Design review of a minibinder for dihydroorotate dehydrogenase B

The starting design is an 86-residue minibinder that lays its first strand alongside a strand of its target, the catalytic subunit of a bacterial dihydroorotate dehydrogenase B (NAD(+)). Nothing here is measured: the structures and the effects on binding are all computational predictions.

Target sequence: MGMAIDIRTWRPVLGNVVGGLSGPAIKPVALRMVWQVASAVKVPVVGMGGIMSAEDAIEFLLAGASAVSVGTANFVNPLAVVEIAEGIERYLGERGIENIADIVGMLKTE

Starting binder sequence: RGFFIISPFRKDGSLYQELYALKKGELTLINPSVIKPNSNIVLPFEDGDKIYIYIDTDKDGKAKLYDADGKQLSKKEYTAYDIAHQ

The two strands pair as in a beta sheet, with backbone hydrogen bonds from binder Phe4 to target Ser66 and Val68, and from binder Ile6 to target Val68 and Val70. Alongside these, binder Phe3 rests in a largely nonpolar patch that includes target Leu61 and Ile100, and binder Ile5 lies against target Val68, Val70 and Val81. Further along, the binder's Ser7 hydrogen bonds to target Asn74, its Pro8 meets target Gly71, and its Arg10 reaches target Phe75.

From the binder's second and third strands, Tyr20, Leu22 and Leu27 cover a helical face of the target running from Val81 to Glu89. Elsewhere, binder Arg1 touches target Ala101, and binder Leu43 touches target Pro44.

The first mutant puts lysine in place of binder Ser7, and the modelled interaction gets much stronger. The serine's hydrogen bond to target Asn74 gives way to a longer side chain lying against both Asn74 and Val81, while binder Arg10 loses contact with target Phe75. Lysine has a hydrocarbon stem beneath its charged tip, and covering the valine with that stem may be worth more than the lost contacts. This mutant becomes the working design.

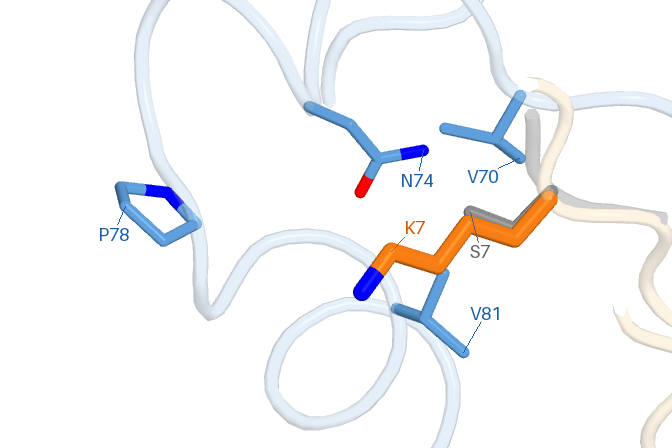
Lysine (orange, the new side chain) in place of binder Ser7 (gray, the old one), with target Val70, Asn74, Pro78 and Val81 in blue. Here and below, any dashes link polar atoms that lie close in one sampled model; the text goes by what most predictions agree on, which may be fewer bonds.

With valine in place of Pro8, on the same strand, the binder is predicted to bind far worse. The proline sits against target Val70 and Gly71, but the mutant cannot be placed reliably on the target, so there are no new contacts to compare. Proline's ring restricts the backbone and may hold this stretch in a shape that fits. The working design keeps it.

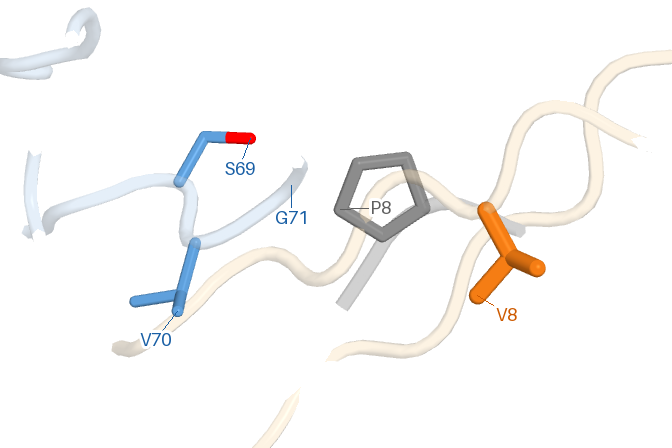
Valine in place of binder Pro8, laid onto the working design's pose beside target Ser69, Val70 and Gly71.

Leucine in place of binder Phe3 leaves predicted binding about the same. The smaller side chain still meets target Leu61, Ala67, Val68 and Ile100, though it no longer reaches Ser66 or Ile88, and binder Ile5 slips away from target Val70. The patch seems to accept an aliphatic side chain as readily as an aromatic one. The edit is not adopted here.

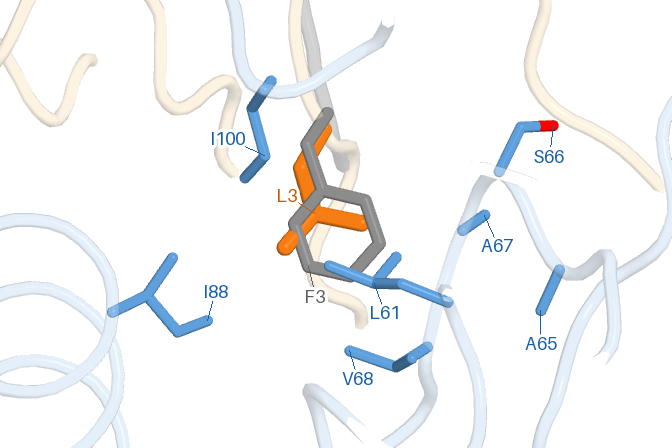
Leucine in place of binder Phe3, among target residues including Leu61, Ala67, Val68, Ile88 and Ile100.

Glutamine in place of Ile6, in the binder's pairing strand, makes a poorer predicted binder. The backbone hydrogen bonds to target Val68 and Val70 survive, as does the contact with Ser69, and the only loss is between binder Pro8 and target Val70. The contacts therefore explain little. Isoleucine branches close to the backbone and favors strand geometry, which glutamine may support less well. Ile6 stays.

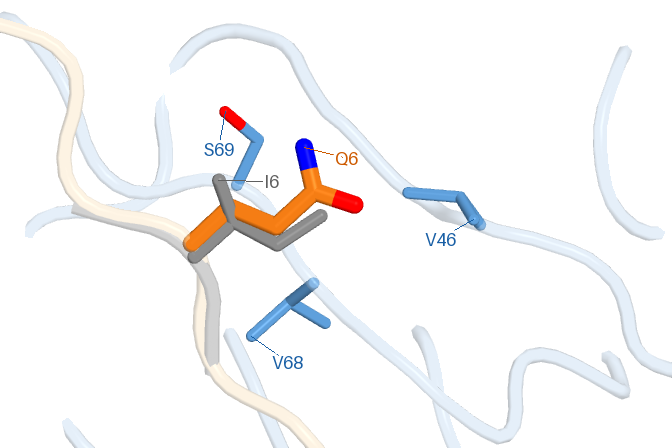
Glutamine in place of binder Ile6, near target Val46, Val68 and Ser69.

A mutant with tyrosine in place of binder Ile5 is far less likely to bind, by the model. Isoleucine fits among target Val68, Val70 and Val81, whereas tyrosine leaves Val68, extends to Ile84 and hydrogen bonds to Asn74. Binder Leu27 gains target Val81, but binder Lys7 loses it, and binder Leu22 loses target Ile88. The ring is probably too bulky for this cluster of valines, unsettling its neighbors more than a new hydrogen bond can repay. The edit is dropped.

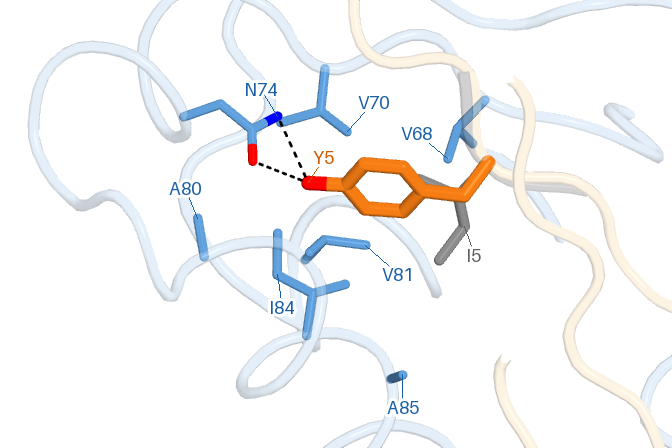
Tyrosine in place of binder Ile5, with target residues including Val68, Val70, Asn74, Val81 and Ile84.

The next mutant combines leucine in place of binder Phe3, leucine in place of Phe45 and lysine in place of Asp47, and the modelled interaction is essentially unchanged. Leu3 retains target Leu61, Ala67 and Ile100. On the binder's fourth strand, position 45 only grazes target Pro44 with either side chain, and position 47 has no lasting contact. Binder Phe4 loses its backbone bond to target Ser66, and binder Ile5 its contact with target Val70, at no evident net cost. The working design stays as it is.

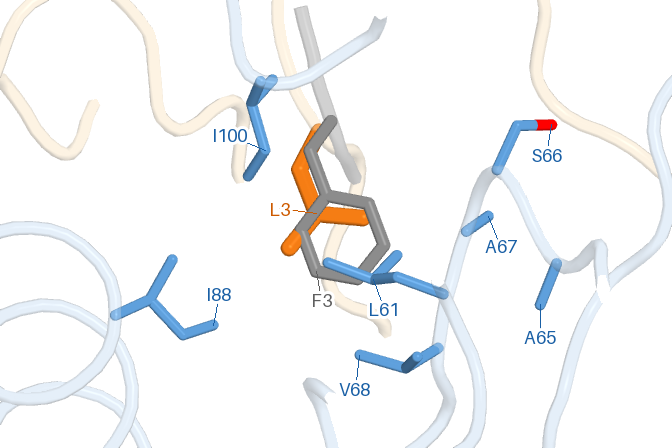
Leucine in place of binder Phe3 in the combined mutant, near target Leu61, Ser66, Ala67, Val68 and Ile100.

Leucine in place of binder Phe3, together with asparagine in place of Leu15 and tyrosine in place of Ala21, is predicted to boost binding. Leu3 again meets target Leu61, Ala67 and Ile100, while positions 15 and 21, on the binder's second strand, have no persistent target contact before or after. The backbone of binder Gly25 gains a hydrogen bond to target Glu89, and binder Phe4 loses its bond to target Ser66. Since Leu3 alone is neutral, the other edits may help by adjusting the binder's own sheet and loop, but no single edit can be credited. All three enter the working design.

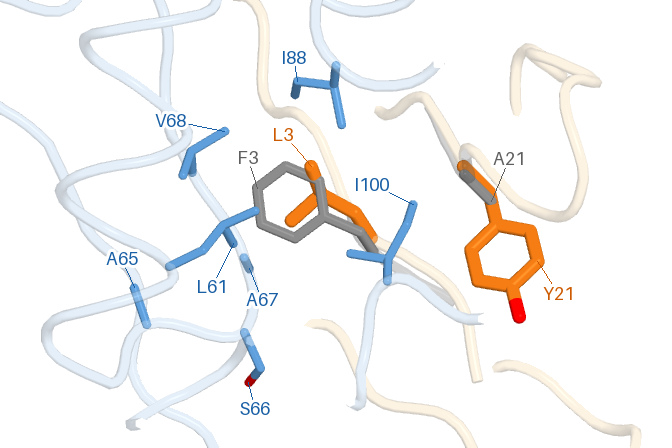
Leucine in place of binder Phe3 and tyrosine in place of Ala21, with target residues including Leu61, Ala67, Ile88 and Ile100.

With tryptophan in place of binder Arg1 and valine in place of Pro8, the modelled interaction gets weaker. Arginine only brushes target Ile100 and Ala101, whereas tryptophan settles against Ser66, Ala101 and Val104. Valine, which has the backbone NH that proline lacks, exchanges close contact with target Val70 and Gly71 for hydrogen bonds from its backbone to Val70 and Asn74. Given its earlier result alone, valine is the likelier cause of the decline despite these bonds. Neither edit is kept.

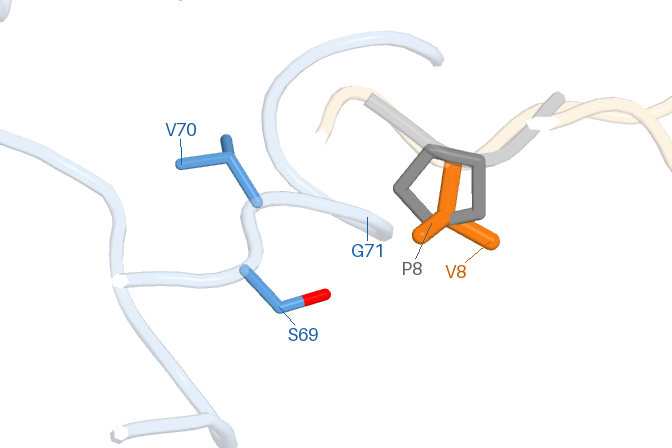
Valine in place of binder Pro8, beside target Ser69, Val70 and Gly71.

Methionine in place of binder Leu22, phenylalanine in place of Lys24 and leucine in place of Pro44 are together predicted to diminish binding. Met22 keeps target Ala85, Ile88 and Glu89 but loses Ile100. In the adjoining binder loop, Phe24 gives up the lysine's faint contact with target Glu89, and perhaps some charge attraction. Binder position 44 remains marginal, skimming target Pro44 and Ala67 instead of Val46 and Ala67. A new backbone hydrogen bond from binder Arg1 to target Asn99 does not compensate. The edits cannot be weighed separately, and all are set aside.

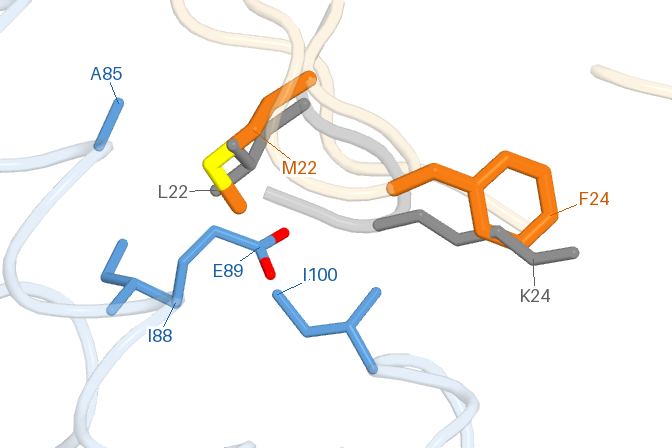
Methionine in place of binder Leu22 and phenylalanine in place of Lys24, with the old binder laid onto the new pose near target Ala85, Ile88, Glu89 and Ile100.

Pairing tyrosine in place of binder Lys7 with tryptophan in place of Leu43 gives a poorer predicted binder. Tyr7 keeps target Val81 but leaves Asn74 for Asn77, bonding to that residue's backbone. Trp43 rests on target Pro44 just as leucine does. Binder Leu27 and Ala84 gain target Val81 and Val43 respectively, while binder Phe4 loses target Ala67. The larger rings may shift how the paired strands sit, though either edit could be responsible. The working design retains Lys7 and Leu43.

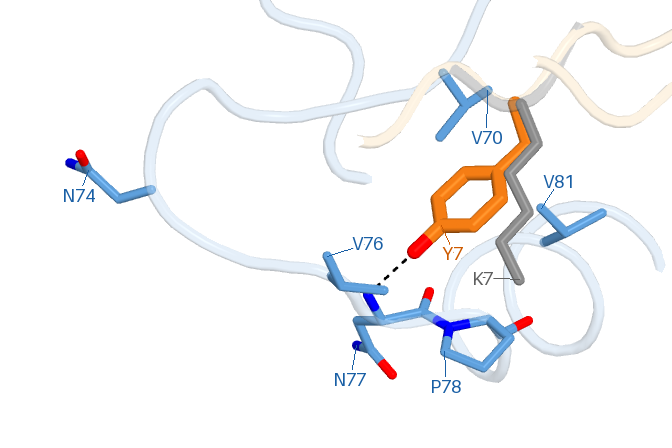
Tyrosine in place of binder Lys7, with target residues including Asn74, Asn77, Pro78 and Val81.

Histidine in place of binder Leu3 and glycine in place of Phe4 make the design much less likely to bind, by the model. Before the edits, Leu3 covers target Leu61, Ala67 and Ile100, and Phe4 lies on target Ala67 while pairing with Val68. Afterward, no dependable bound arrangement emerges. Histidine brings polarity to a greasy patch, and glycine removes a side chain and loosens the strand, so both could plausibly contribute. Neither is carried forward.

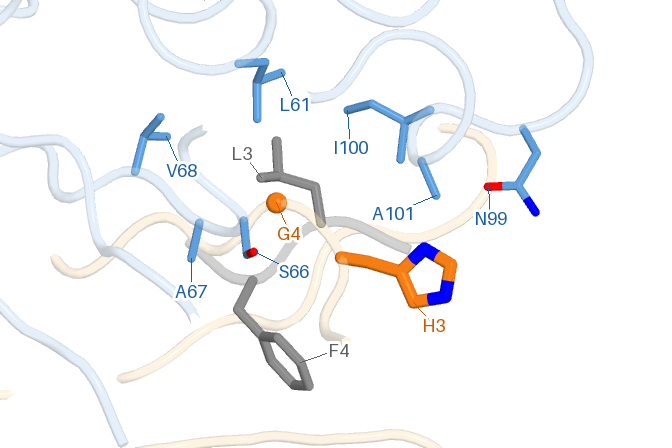
Histidine in place of binder Leu3 and glycine in place of Phe4, with target residues including Leu61, Ala67, Val68 and Ile100.

Asparagine in place of binder Lys59 makes no appreciable difference to predicted binding. Neither side chain engages the target steadily from this loop, which fits the neutral result. Lys59 remains.

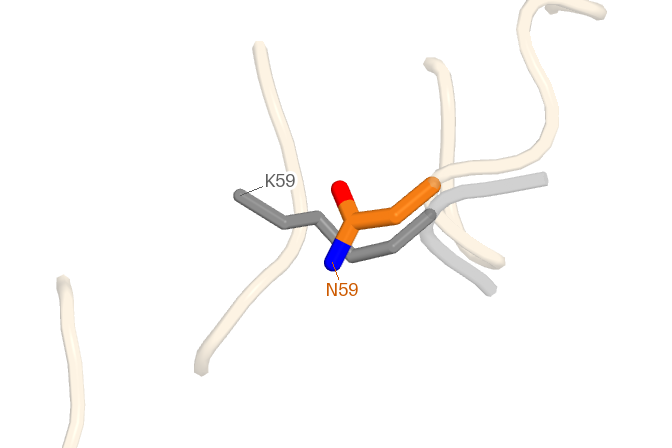
Asparagine in place of binder Lys59, with no target residue near enough to be drawn.

A mutant carrying asparagine in place of binder Ala80 and serine in place of Gln86 is predicted to bind better. Position 80, in the binder's helix, makes no regular target contact with either residue. At the chain's end, Ser86 lightly touches target Val43, where glutamine has no stable contact. So small a change does not explain the gain, and neither edit is tested alone. Both join the working design.

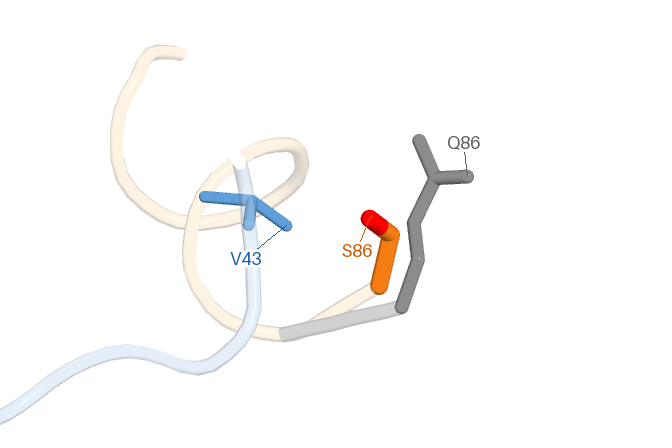
Serine in place of binder Gln86, near target Val43.

With proline in place of binder Arg1, the modelled interaction holds about level. Proline sits against target Ala101, where arginine only skims Ile100 and Ala101. Closer contact at this end of the chain appears to add little, and the edit is not taken up.

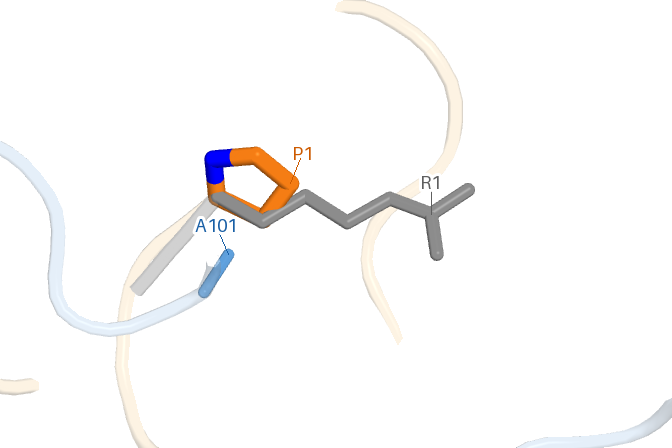
Proline in place of binder Arg1, beside target Ala101.

Valine in place of binder Pro8, now made alone on the updated working design, is predicted to diminish binding sharply. The valine lies against target Asn74 and Val81 instead of the proline's partners, Val70 and Gly71, and binder Leu22 loses target Ile100. That distant loss suggests a change in how the whole binder is seated. Proline is kept again.

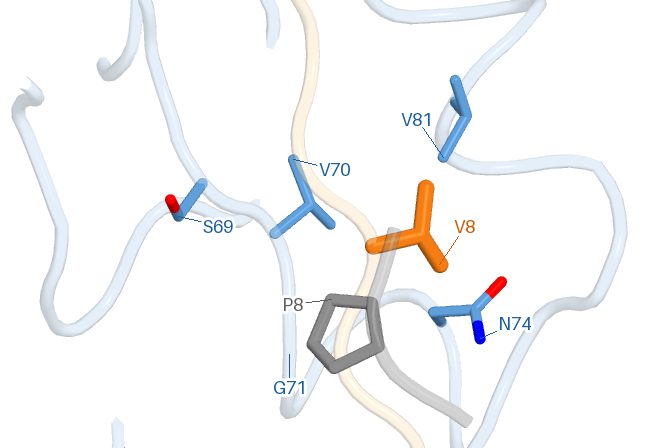
Valine in place of binder Pro8, with target Ser69, Val70, Gly71, Asn74 and Val81.

Isoleucine in place of binder Arg1, methionine in place of Phe4 and histidine in place of Leu22 yield a much poorer predicted binder. Ile1 stays peripheral, brushing target Asn99 and Ile100. Met4 preserves the backbone bond to target Val68 but loses Ala67. His22 hydrogen bonds to target Glu89 and keeps Ala85 while withdrawing from Ile88 and Ile100, and binder Leu27 loses target Ala85. Reduced nonpolar coverage is a reasonable explanation, although each edit's share is unknown. None is retained.

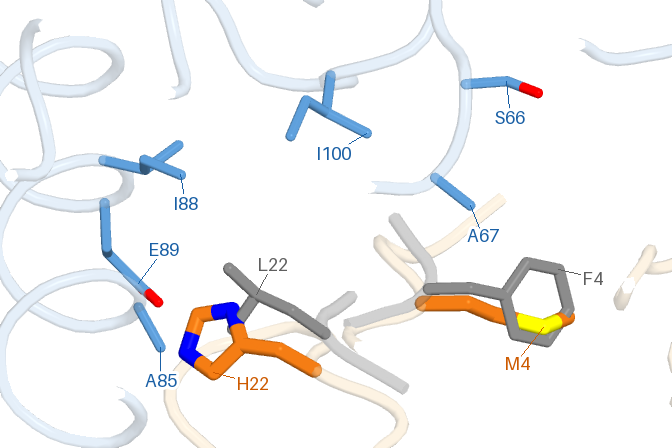
Histidine in place of binder Leu22 and methionine in place of Phe4, with target residues including Ala67, Ala85, Ile88, Glu89 and Ile100.

When the binder takes glutamate in place of Gly2, phenylalanine in place of Pro8 and lysine in place of Leu27, the modelled interaction gets far weaker. Glu2 adds only glancing contacts with target Asn99 and Ile100. Phe8 keeps target Val70 and Gly71 and forms hydrogen bonds from its backbone to Val70 and Asn74. Lys27 holds target Val82 but loses Ala85, while binder Leu3 and Leu22 lose target Leu61 and Ile88 respectively. A charge on the nonpolar helix face, the removal of proline, or both may be at fault. The working design is unchanged.

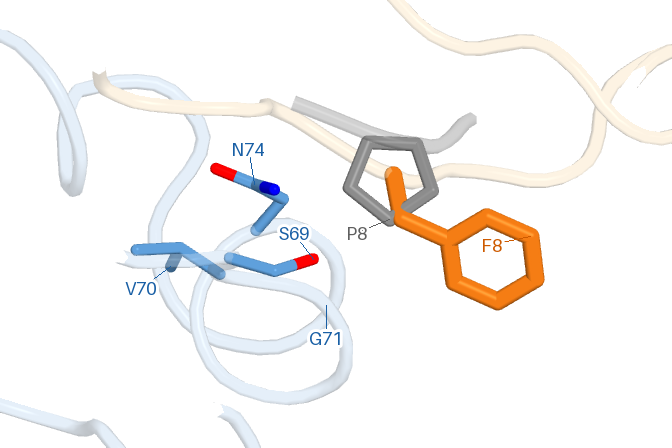
Phenylalanine in place of binder Pro8, with target Ser69, Val70, Gly71 and Asn74.

The best design overall is the working design with leucine in place of Phe3, lysine in place of Ser7, asparagine in place of Leu15, tyrosine in place of Ala21, asparagine in place of Ala80 and serine in place of Gln86. It is predicted to bind far better than the starting design, and its interface is modelled with confidence.

Final binder sequence: RGLFIIKPFRKDGSNYQELYYLKKGELTLINPSVIKPNSNIVLPFEDGDKIYIYIDTDKDGKAKLYDADGKQLSKKEYTNYDIAHS

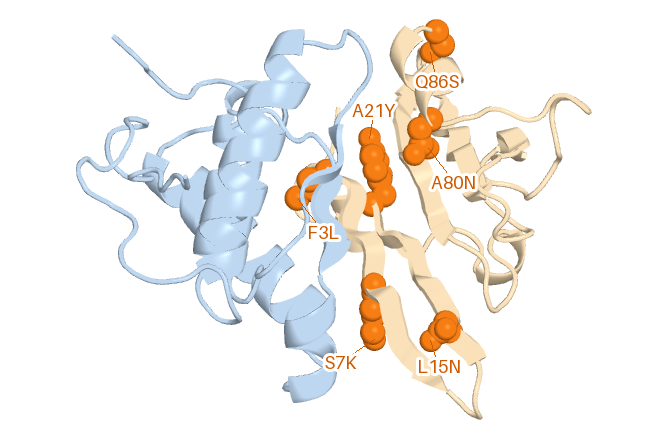
The whole final complex, with the target in pale blue, the binder in pale orange and the side chains that differ from the start as orange spheres.

Against this target, the predictions favor a binder strand that pairs through the backbone of positions 4 and 6 with target Val68 and Val70. Phenylalanine at 4 and isoleucine at 6 suit that strand. Binder position 3 takes a hydrophobic side chain, leucine or phenylalanine, against target Leu61 and Ile100, and position 5 prefers compact isoleucine among the target's valines. Lysine at binder position 7, spanning target Asn74 and Val81, is the only gain traced to a single edit, and proline at 8 is favored in every comparison made. Binder Leu22 and Leu27 appear to supply useful nonpolar cover for the target helix, though that evidence comes from combined edits.

The predictions argue against a bulky ring at binder position 5, glutamine at 6 and replacing Pro8, and less directly against histidine at 3 or 22, glycine at 4 and a charge at 27. Edits outside the main interface can help for reasons the contacts do not reveal. Within it, the predictions favor preserving the strand's shape and close nonpolar fit over adding hydrogen bonds at their expense.